# Side-chain replacements at a nanobody interface with a LytTR family protein

The target was a LytTR family DNA-binding domain-containing protein from Erythrobacteraceae.

Target sequence: MSPVRGDDTVRPKAAKLIYRLRTAIGSDLIALEMEDHYVRAHTVLGSELVLMRMRDAVAELDSLEGEQVHRSWWVARDSVTGVKRDGRNVRLQLEGGLEAPVARARLAELKQAGWL

Starting nanobody, numbered sequentially like the target: DVQLVESGGGSVQAGGSLRLSCAASGRTSSLGIVAWFRQAPGKEREFVVAIWFDDGSTSYADSVKGRFTISVDNAKDTVYLQMNSLKPEDTAVYYCAAESYYYILLSGIEYWGLGTQVTVSS

In silico complex, binder last:
Amino acid sequence: MSPVRGDDTVRPKAAKLIYRLRTAIGSDLIALEMEDHYVRAHTVLGSELVLMRMRDAVAELDSLEGEQVHRSWWVARDSVTGVKRDGRNVRLQLEGGLEAPVARARLAELKQAGWL
Amino acid sequence: DVQLVESGGGSVQAGGSLRLSCAASGRTSSLGIVAWFRQAPGKEREFVVAIWFDDGSTSYADSVKGRFTISVDNAKDTVYLQMNSLKPEDTAVYYCAAESYYYILLSGIEYWGLGTQVTVSS
Repeated sequence: MSPVRGDDTVRPKAAKLIYRLRTAIGSDLIALEMEDHYVRAHTVLGSELVLMRMRDAVAELDSLEGEQVHRSWWVARDSVTGVKRDGRNVRLQLEGGLEAPVARARLAELKQAGWL
Repeated sequence: DVQLVESGGGSVQAGGSLRLSCAASGRTSSLGIVAWFRQAPGKEREFVVAIWFDDGSTSYADSVKGRFTISVDNAKDTVYLQMNSLKPEDTAVYYCAAESYYYILLSGIEYWGLGTQVTVSS
């Protein structure tokens, strides 16, 4: 086992997490939520726990349209059903009854990208 | 394919130390992550520590920080877990797990050992 693999050409392909989720919870991803040391992958059919760094989760999903809207949340674009605003506290409403907080530092960028 | 074999478990009194080994064989250069999990009787499997091989970063469960240390011996394809200041709540079967990805999907772990028992008596 070697940490000398510093070359991105050996990085696992992004789509493989989606294929592996398919059997239990389908591949219609809503969001990834950080839970302690795990990432919970939410789909319309359920959720699964994955041990991963959030930055790796973003890289795994670069073929999907989505944004890391909070340090603990990545959200698929197509899963957003609404936006709740309470002053500067913004939350995205998602499929399946989920809500994701939007980090205040991300508000300007996400407005420019059409998320808000 | 990769095979993982845990060893180094045993019984120890509280305050003692153990070093677990996870020896890997096969196509070990393809591994992206190795992690230790543990499971006590009647409890869910829980994360202990992980090491990512792209940059050597580590993550420890809060319950073991400062007491446990993960390390790698590339020449022997072995990952070690040094466990110091052991407590009775550390009693569990310890499993090493590995994936060729930079993540571990808990419902379908790619490579997984049979486990080694650690028992800490008060």

All structures and outcomes described here were computed, and none was measured experimentally.

## The CDR3 loop

The first round combined Y101G, S107P and G108S in CDR3, and the predicted strength of binding persisted. Position 101 stopped packing against target R20, P107 traded a hydrogen bond to target E48 for packing, and binder L106 lost its backbone bond to target L49. A new side-chain hydrogen bond from S108 to R20 may have compensated. The starting design remained the parent sequence.

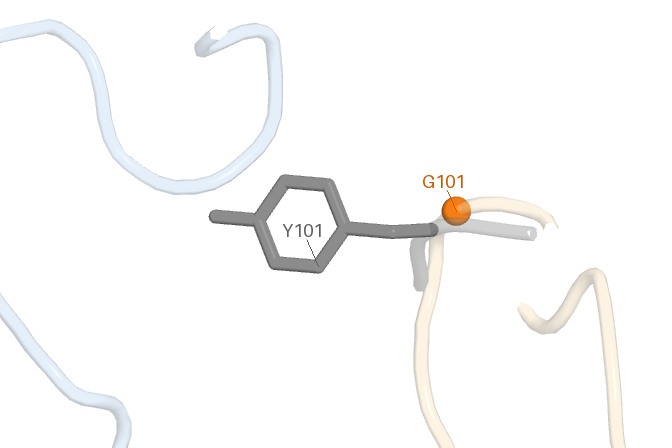
Y101G, with no target residue near enough to draw; close-ups show old side chains in gray, new ones in orange and target residues in blue. These views use one predicted model apiece and draw its polar contacts as dashes; the text counts only contacts that most of the models share.

The modelled interaction of the Y102W/L105F variant lost strength against the parent sequence. W102 lay against target D56 instead of P12, while F105 extended beyond target R20 to L17, L21, E48 and V50. Framework residue F37 lost its contact with target Y38, so the bulkier pair may have disturbed the fit elsewhere.

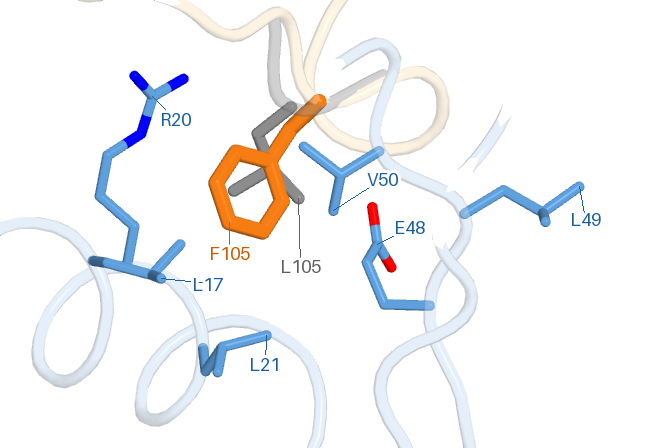
L105F with target L17, R20, L21, E48 and V50.

With Y102F alone, the binder was predicted to match the parent sequence, which was retained. Without the hydroxyl, the ring left target P12 and only grazed M52, R53 and D56, suggesting that the original contact contributed little.

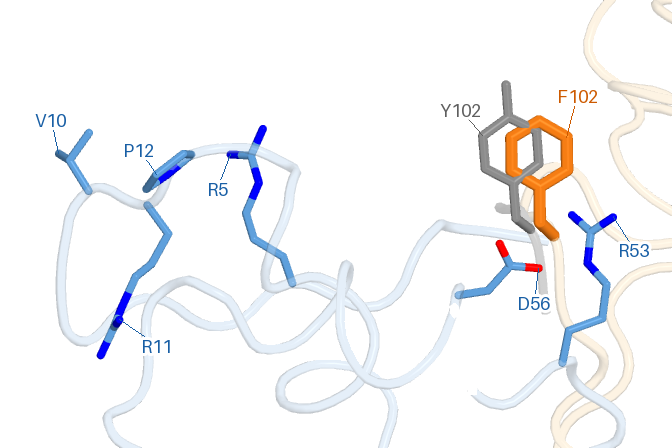
Y102F with target P12, R53 and D56.

For the S100L/L105E/L106F variant, predicted binding shrank sharply, and no reliable complex emerged. Binder S100 had only brushed target P12, whereas L105 had rested on R20 and L106 on Y38 and L49. Charge at 105 or added bulk at 100 or 106 could have been responsible.

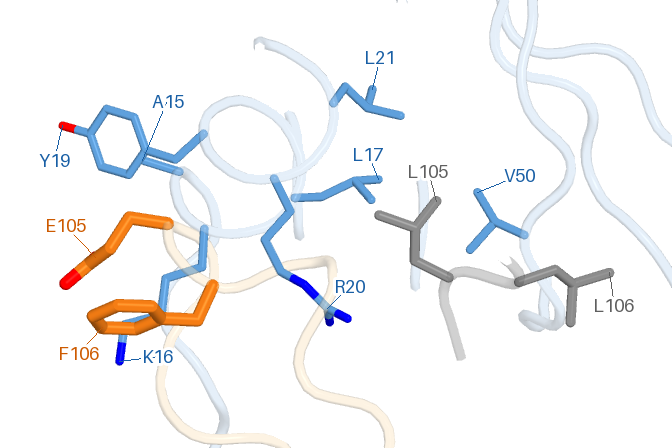
L105E and L106F laid onto the parent pose, near target L17, R20 and L21.

The interaction made by the Y103W variant kept the predicted strength of the parent sequence, without displacing it. The tyrosine had packed against target L17, R20, V50 and M52. In a shifted pose, tryptophan preserved these contacts and reached K16 and E60, while binder D54 gained a salt bridge to target R55. This largely hydrophobic patch apparently accepted either ring.

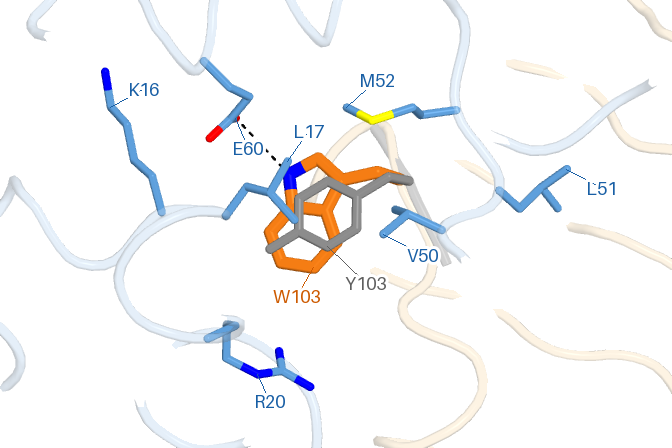
Y103W with target K16, L17, R20, V50, M52 and E60.

With I104P in place, the binder fell far below the parent sequence in predicted binding, and its placement became uncertain. I104 had both packed against target L51 and hydrogen-bonded to it, backbone to backbone. Proline lacks an amide hydrogen and restricts the main chain, which probably prevented this strand-like pairing.

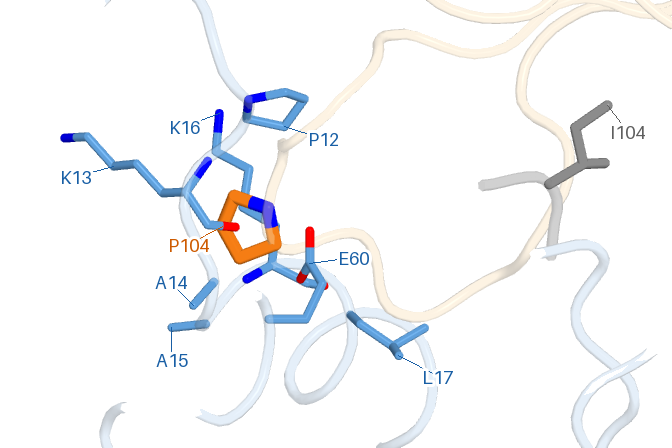
I104P laid onto the parent pose, near target A15, K16 and L17.

## CDR2 and CDR3

For the CDR2 variant A50I/D55Y, the computed strength of binding shrank. I50 packed against target L51, which alanine had hardly reached, but Y55 gave up the salt bridges to target R53 and R55. Binder S57 also lost its hydrogen bond to R53, and binder F37 its packing on target Y38. These losses plausibly outweighed the hydrophobic gain.

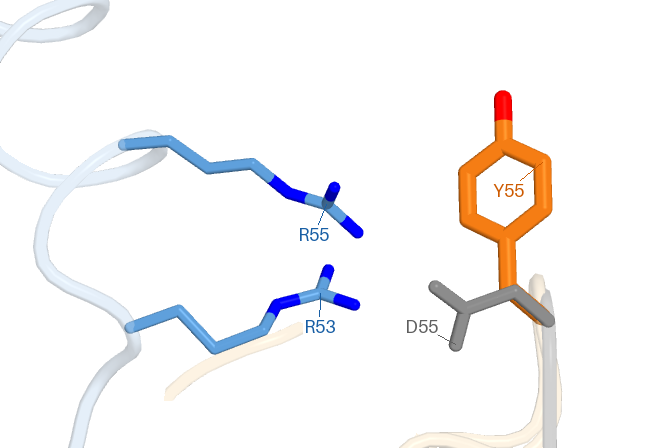
D55Y with target R53 and R55.

The Y103V variant lost much predicted strength against the parent sequence. Valine retained target M52 but no longer covered L17, R20 or V50. Binder Y101 also left target R20, and the backbone bond between binder L106 and target L49 disappeared. Together with Y103W, this suggested that the position needed a large side chain.

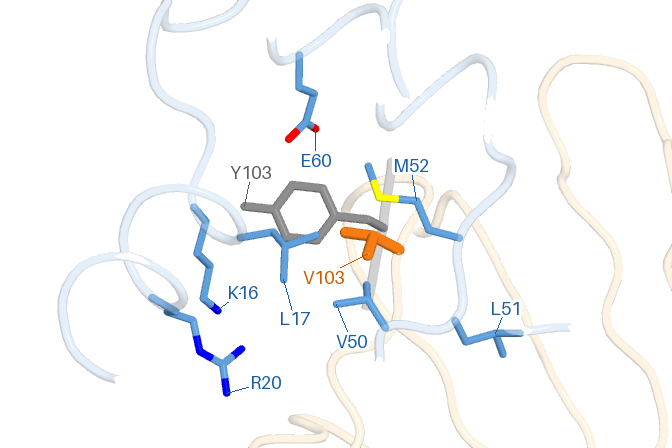
Y103V with target L17, R20, V50 and M52.

With Y101F and L106R, the binder was predicted to underperform the parent sequence severely, and the model could not place it reliably. Y101 had rested on target R20, and L106 against target Y38 and L49. Introducing a positive charge at that hydrophobic site seemed more disruptive than removing a hydroxyl, although neither replacement was tested alone.

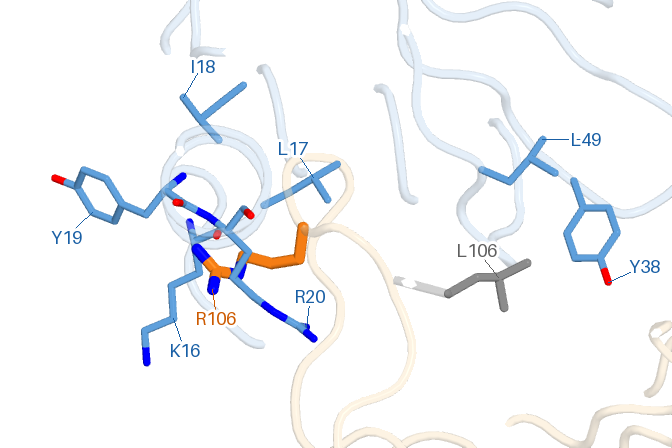
L106R laid onto the parent pose, near target R20, Y38 and L49.

For the S57E/E99D variant, the predicted strength of binding grew, and it became the parent sequence. In CDR2, S57 had hydrogen-bonded to target R53, whereas the longer, charged E57 formed salt bridges with both R53 and R55. D99 preserved the CDR3 salt bridge to target R20, and binder F37 gained packing on target L51. Better charge pairing at 57 was a likely explanation, though its effect was not isolated.

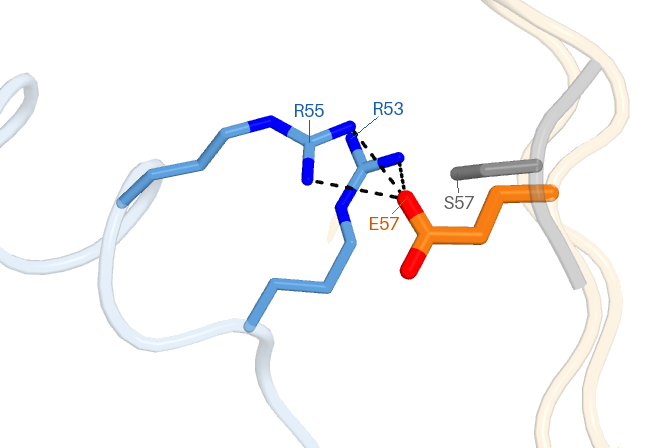
S57E with target R53 and R55.

The modelled interaction of the I104G variant lost strength against this new parent sequence. Glycine kept the backbone bond to target L51 but had no side chain to pack against it. Binder L105 gained contacts with target L21 and V50, and binder N74 with target P3, yet these apparently could not substitute for the isoleucine.

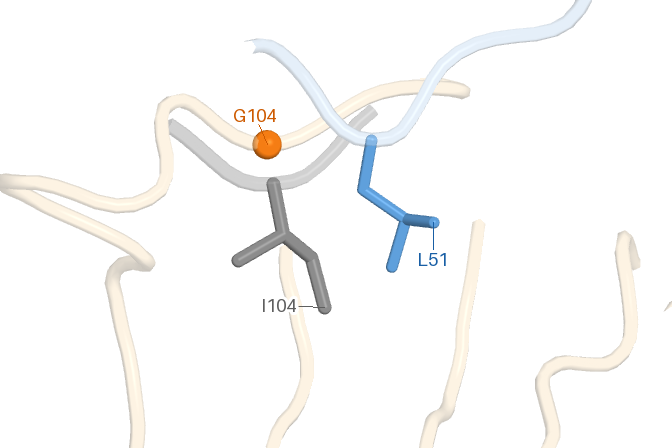
I104G with target L51.

With L105I in place, the binder was predicted to outperform the parent sequence, and the replacement was carried forward. Leucine had packed against target R20 and E48, while isoleucine contacted R20, L21 and V50. Branching closer to the backbone may have suited this hydrophobic surface, even though binder W52 lost its contact with target M52.

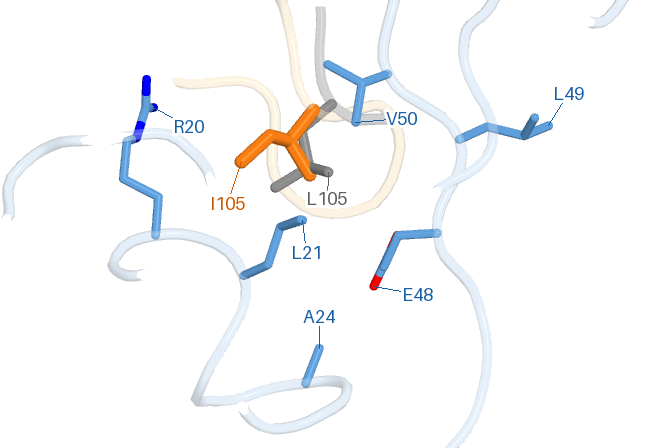
L105I with target R20, L21, E48 and V50.

For the Y101A/Y102N/L106P variant, predicted binding grew stronger, making it the next parent sequence. A101 gave up the tyrosine's packing on target R11, A15 and R20, and position 102 remained marginal. P106 lost the backbone bond to target L49 and only skimmed Y38, L49 and L51. As the pose shifted, binder F47 and W52 packed against target Y38 and M52, respectively, while I105 left target L21. Smaller side chains may have let the loop settle differently, but the contacts did not clearly explain the gain.

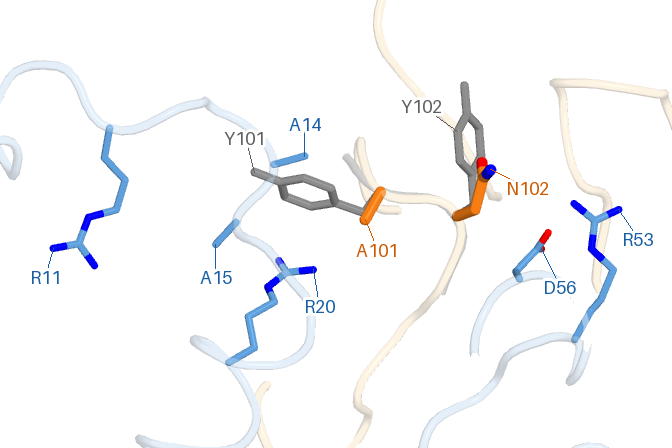
Y101A and Y102N with target R11, A14, R20, R53 and D56.

## CDR1 and the other binding loops

The interaction made by the CDR1 variant S30R kept the predicted strength of the parent sequence. Neither serine nor arginine made a lasting contact with the target, consistent with a position outside the interface, and serine was retained.

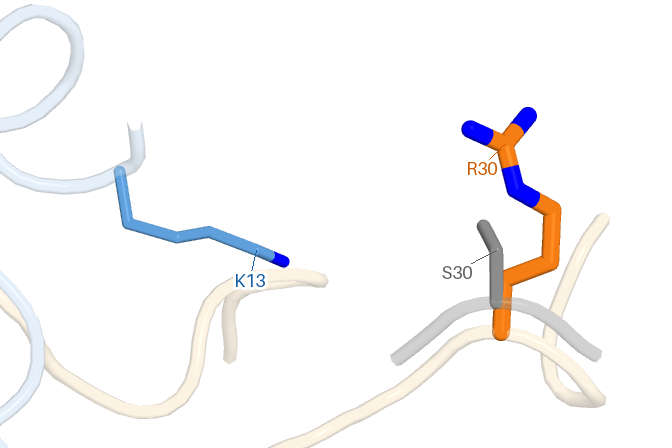
S30R with target K13.

With S100D, G108N and E110A in CDR3, the binder matched the parent sequence in predicted binding, and the replacements were not kept. Position 100 moved from grazing target A14 to grazing R11 and P12, N108 lightly met target R20, and position 110 stayed out of contact. Binder I33 lost its packing on target L51 without an evident net cost.

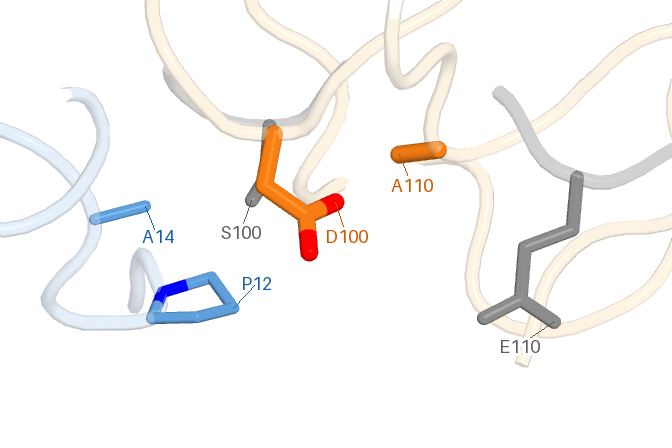
S100D and E110A with target P12 and A14.

For the D55W/S59L/S107Y variant, the computed strength of binding shrank. W55 abandoned the salt bridges to target R53 and R55. L59 replaced a hydrogen bond to target H37 with packing, and Y107 lost the hydrogen bond to target E48. The pose shifted, and the backbone of binder Y60 also released H37. The combined loss of polar contacts probably accounted for the decline.

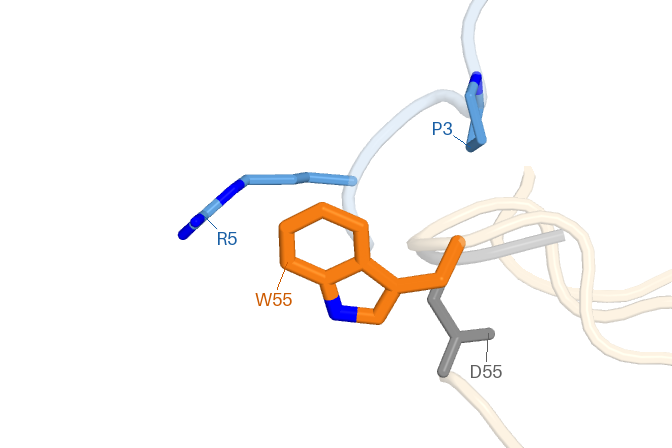
D55W with target P3 and R5.

The I104D variant lost a great deal of predicted strength against the parent sequence and yielded no dependable pose. Aspartate could in principle have kept the backbone bond to target L51, but it put a charge where isoleucine had made hydrophobic contact. That mismatch may explain why it fared worse than glycine.

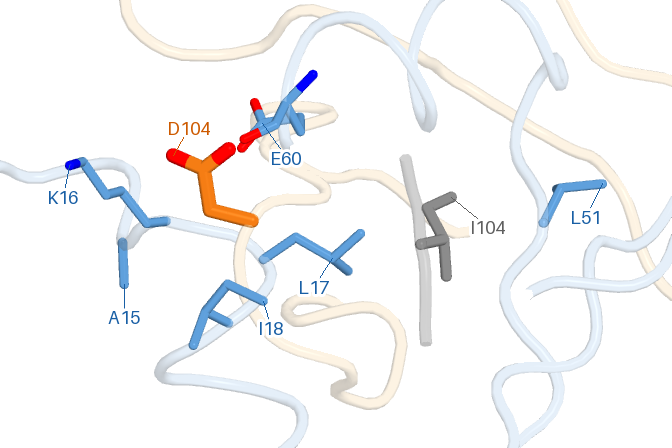
I104D laid onto the parent pose, near target L17, L51 and E60.

## The interface as a whole

The best design carried S57E, E99D, Y101A, Y102N, L105I and L106P. It was predicted to bind far better than the starting nanobody, with a confidently modelled interface.

Final sequence: DVQLVESGGGSVQAGGSLRLSCAASGRTSSLGIVAWFRQAPGKEREFVVAIWFDDGETSYADSVKGRFTISVDNAKDTVYLQMNSLKPEDTAVYYCAADSANYIIPSGIEYWGLGTQVTVSS

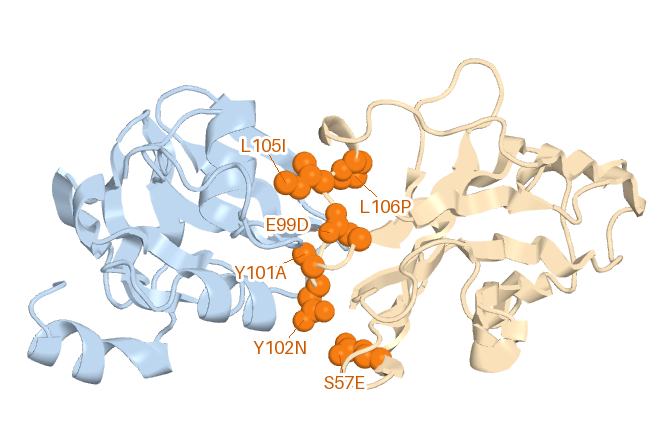
The final complex, with the target in pale blue, the binder in pale orange and the replaced side chains as orange spheres.

The predictions favored a hydrophobic CDR3 core: a large aromatic at 103 over target L17, R20, V50 and M52, isoleucine at 104 packed and backbone-paired with target L51, and isoleucine at 105 against R20 and V50. Binder I33, F37 and F47 also packed against L51, and W52 against target M52 and R53.

Around this core, the models favored acidic residues facing the target's arginines, with binder D54, D55 and E57 at the R53/R55 pair and D99 at R20. Binder S59 and the Y60 backbone hydrogen-bonded to target H37, and binder S107 to target E48. Positions 30 and 102 tolerated some variation, and smaller residues at 101, 102 and 106 were favored as a group.

The predictions argued against valine at 103 and against proline, glycine or aspartate at 104. Less certainly, because these were tested only in combinations, they disfavored aromatics at 55, phenylalanine or glutamate at 105, and phenylalanine or arginine at 106.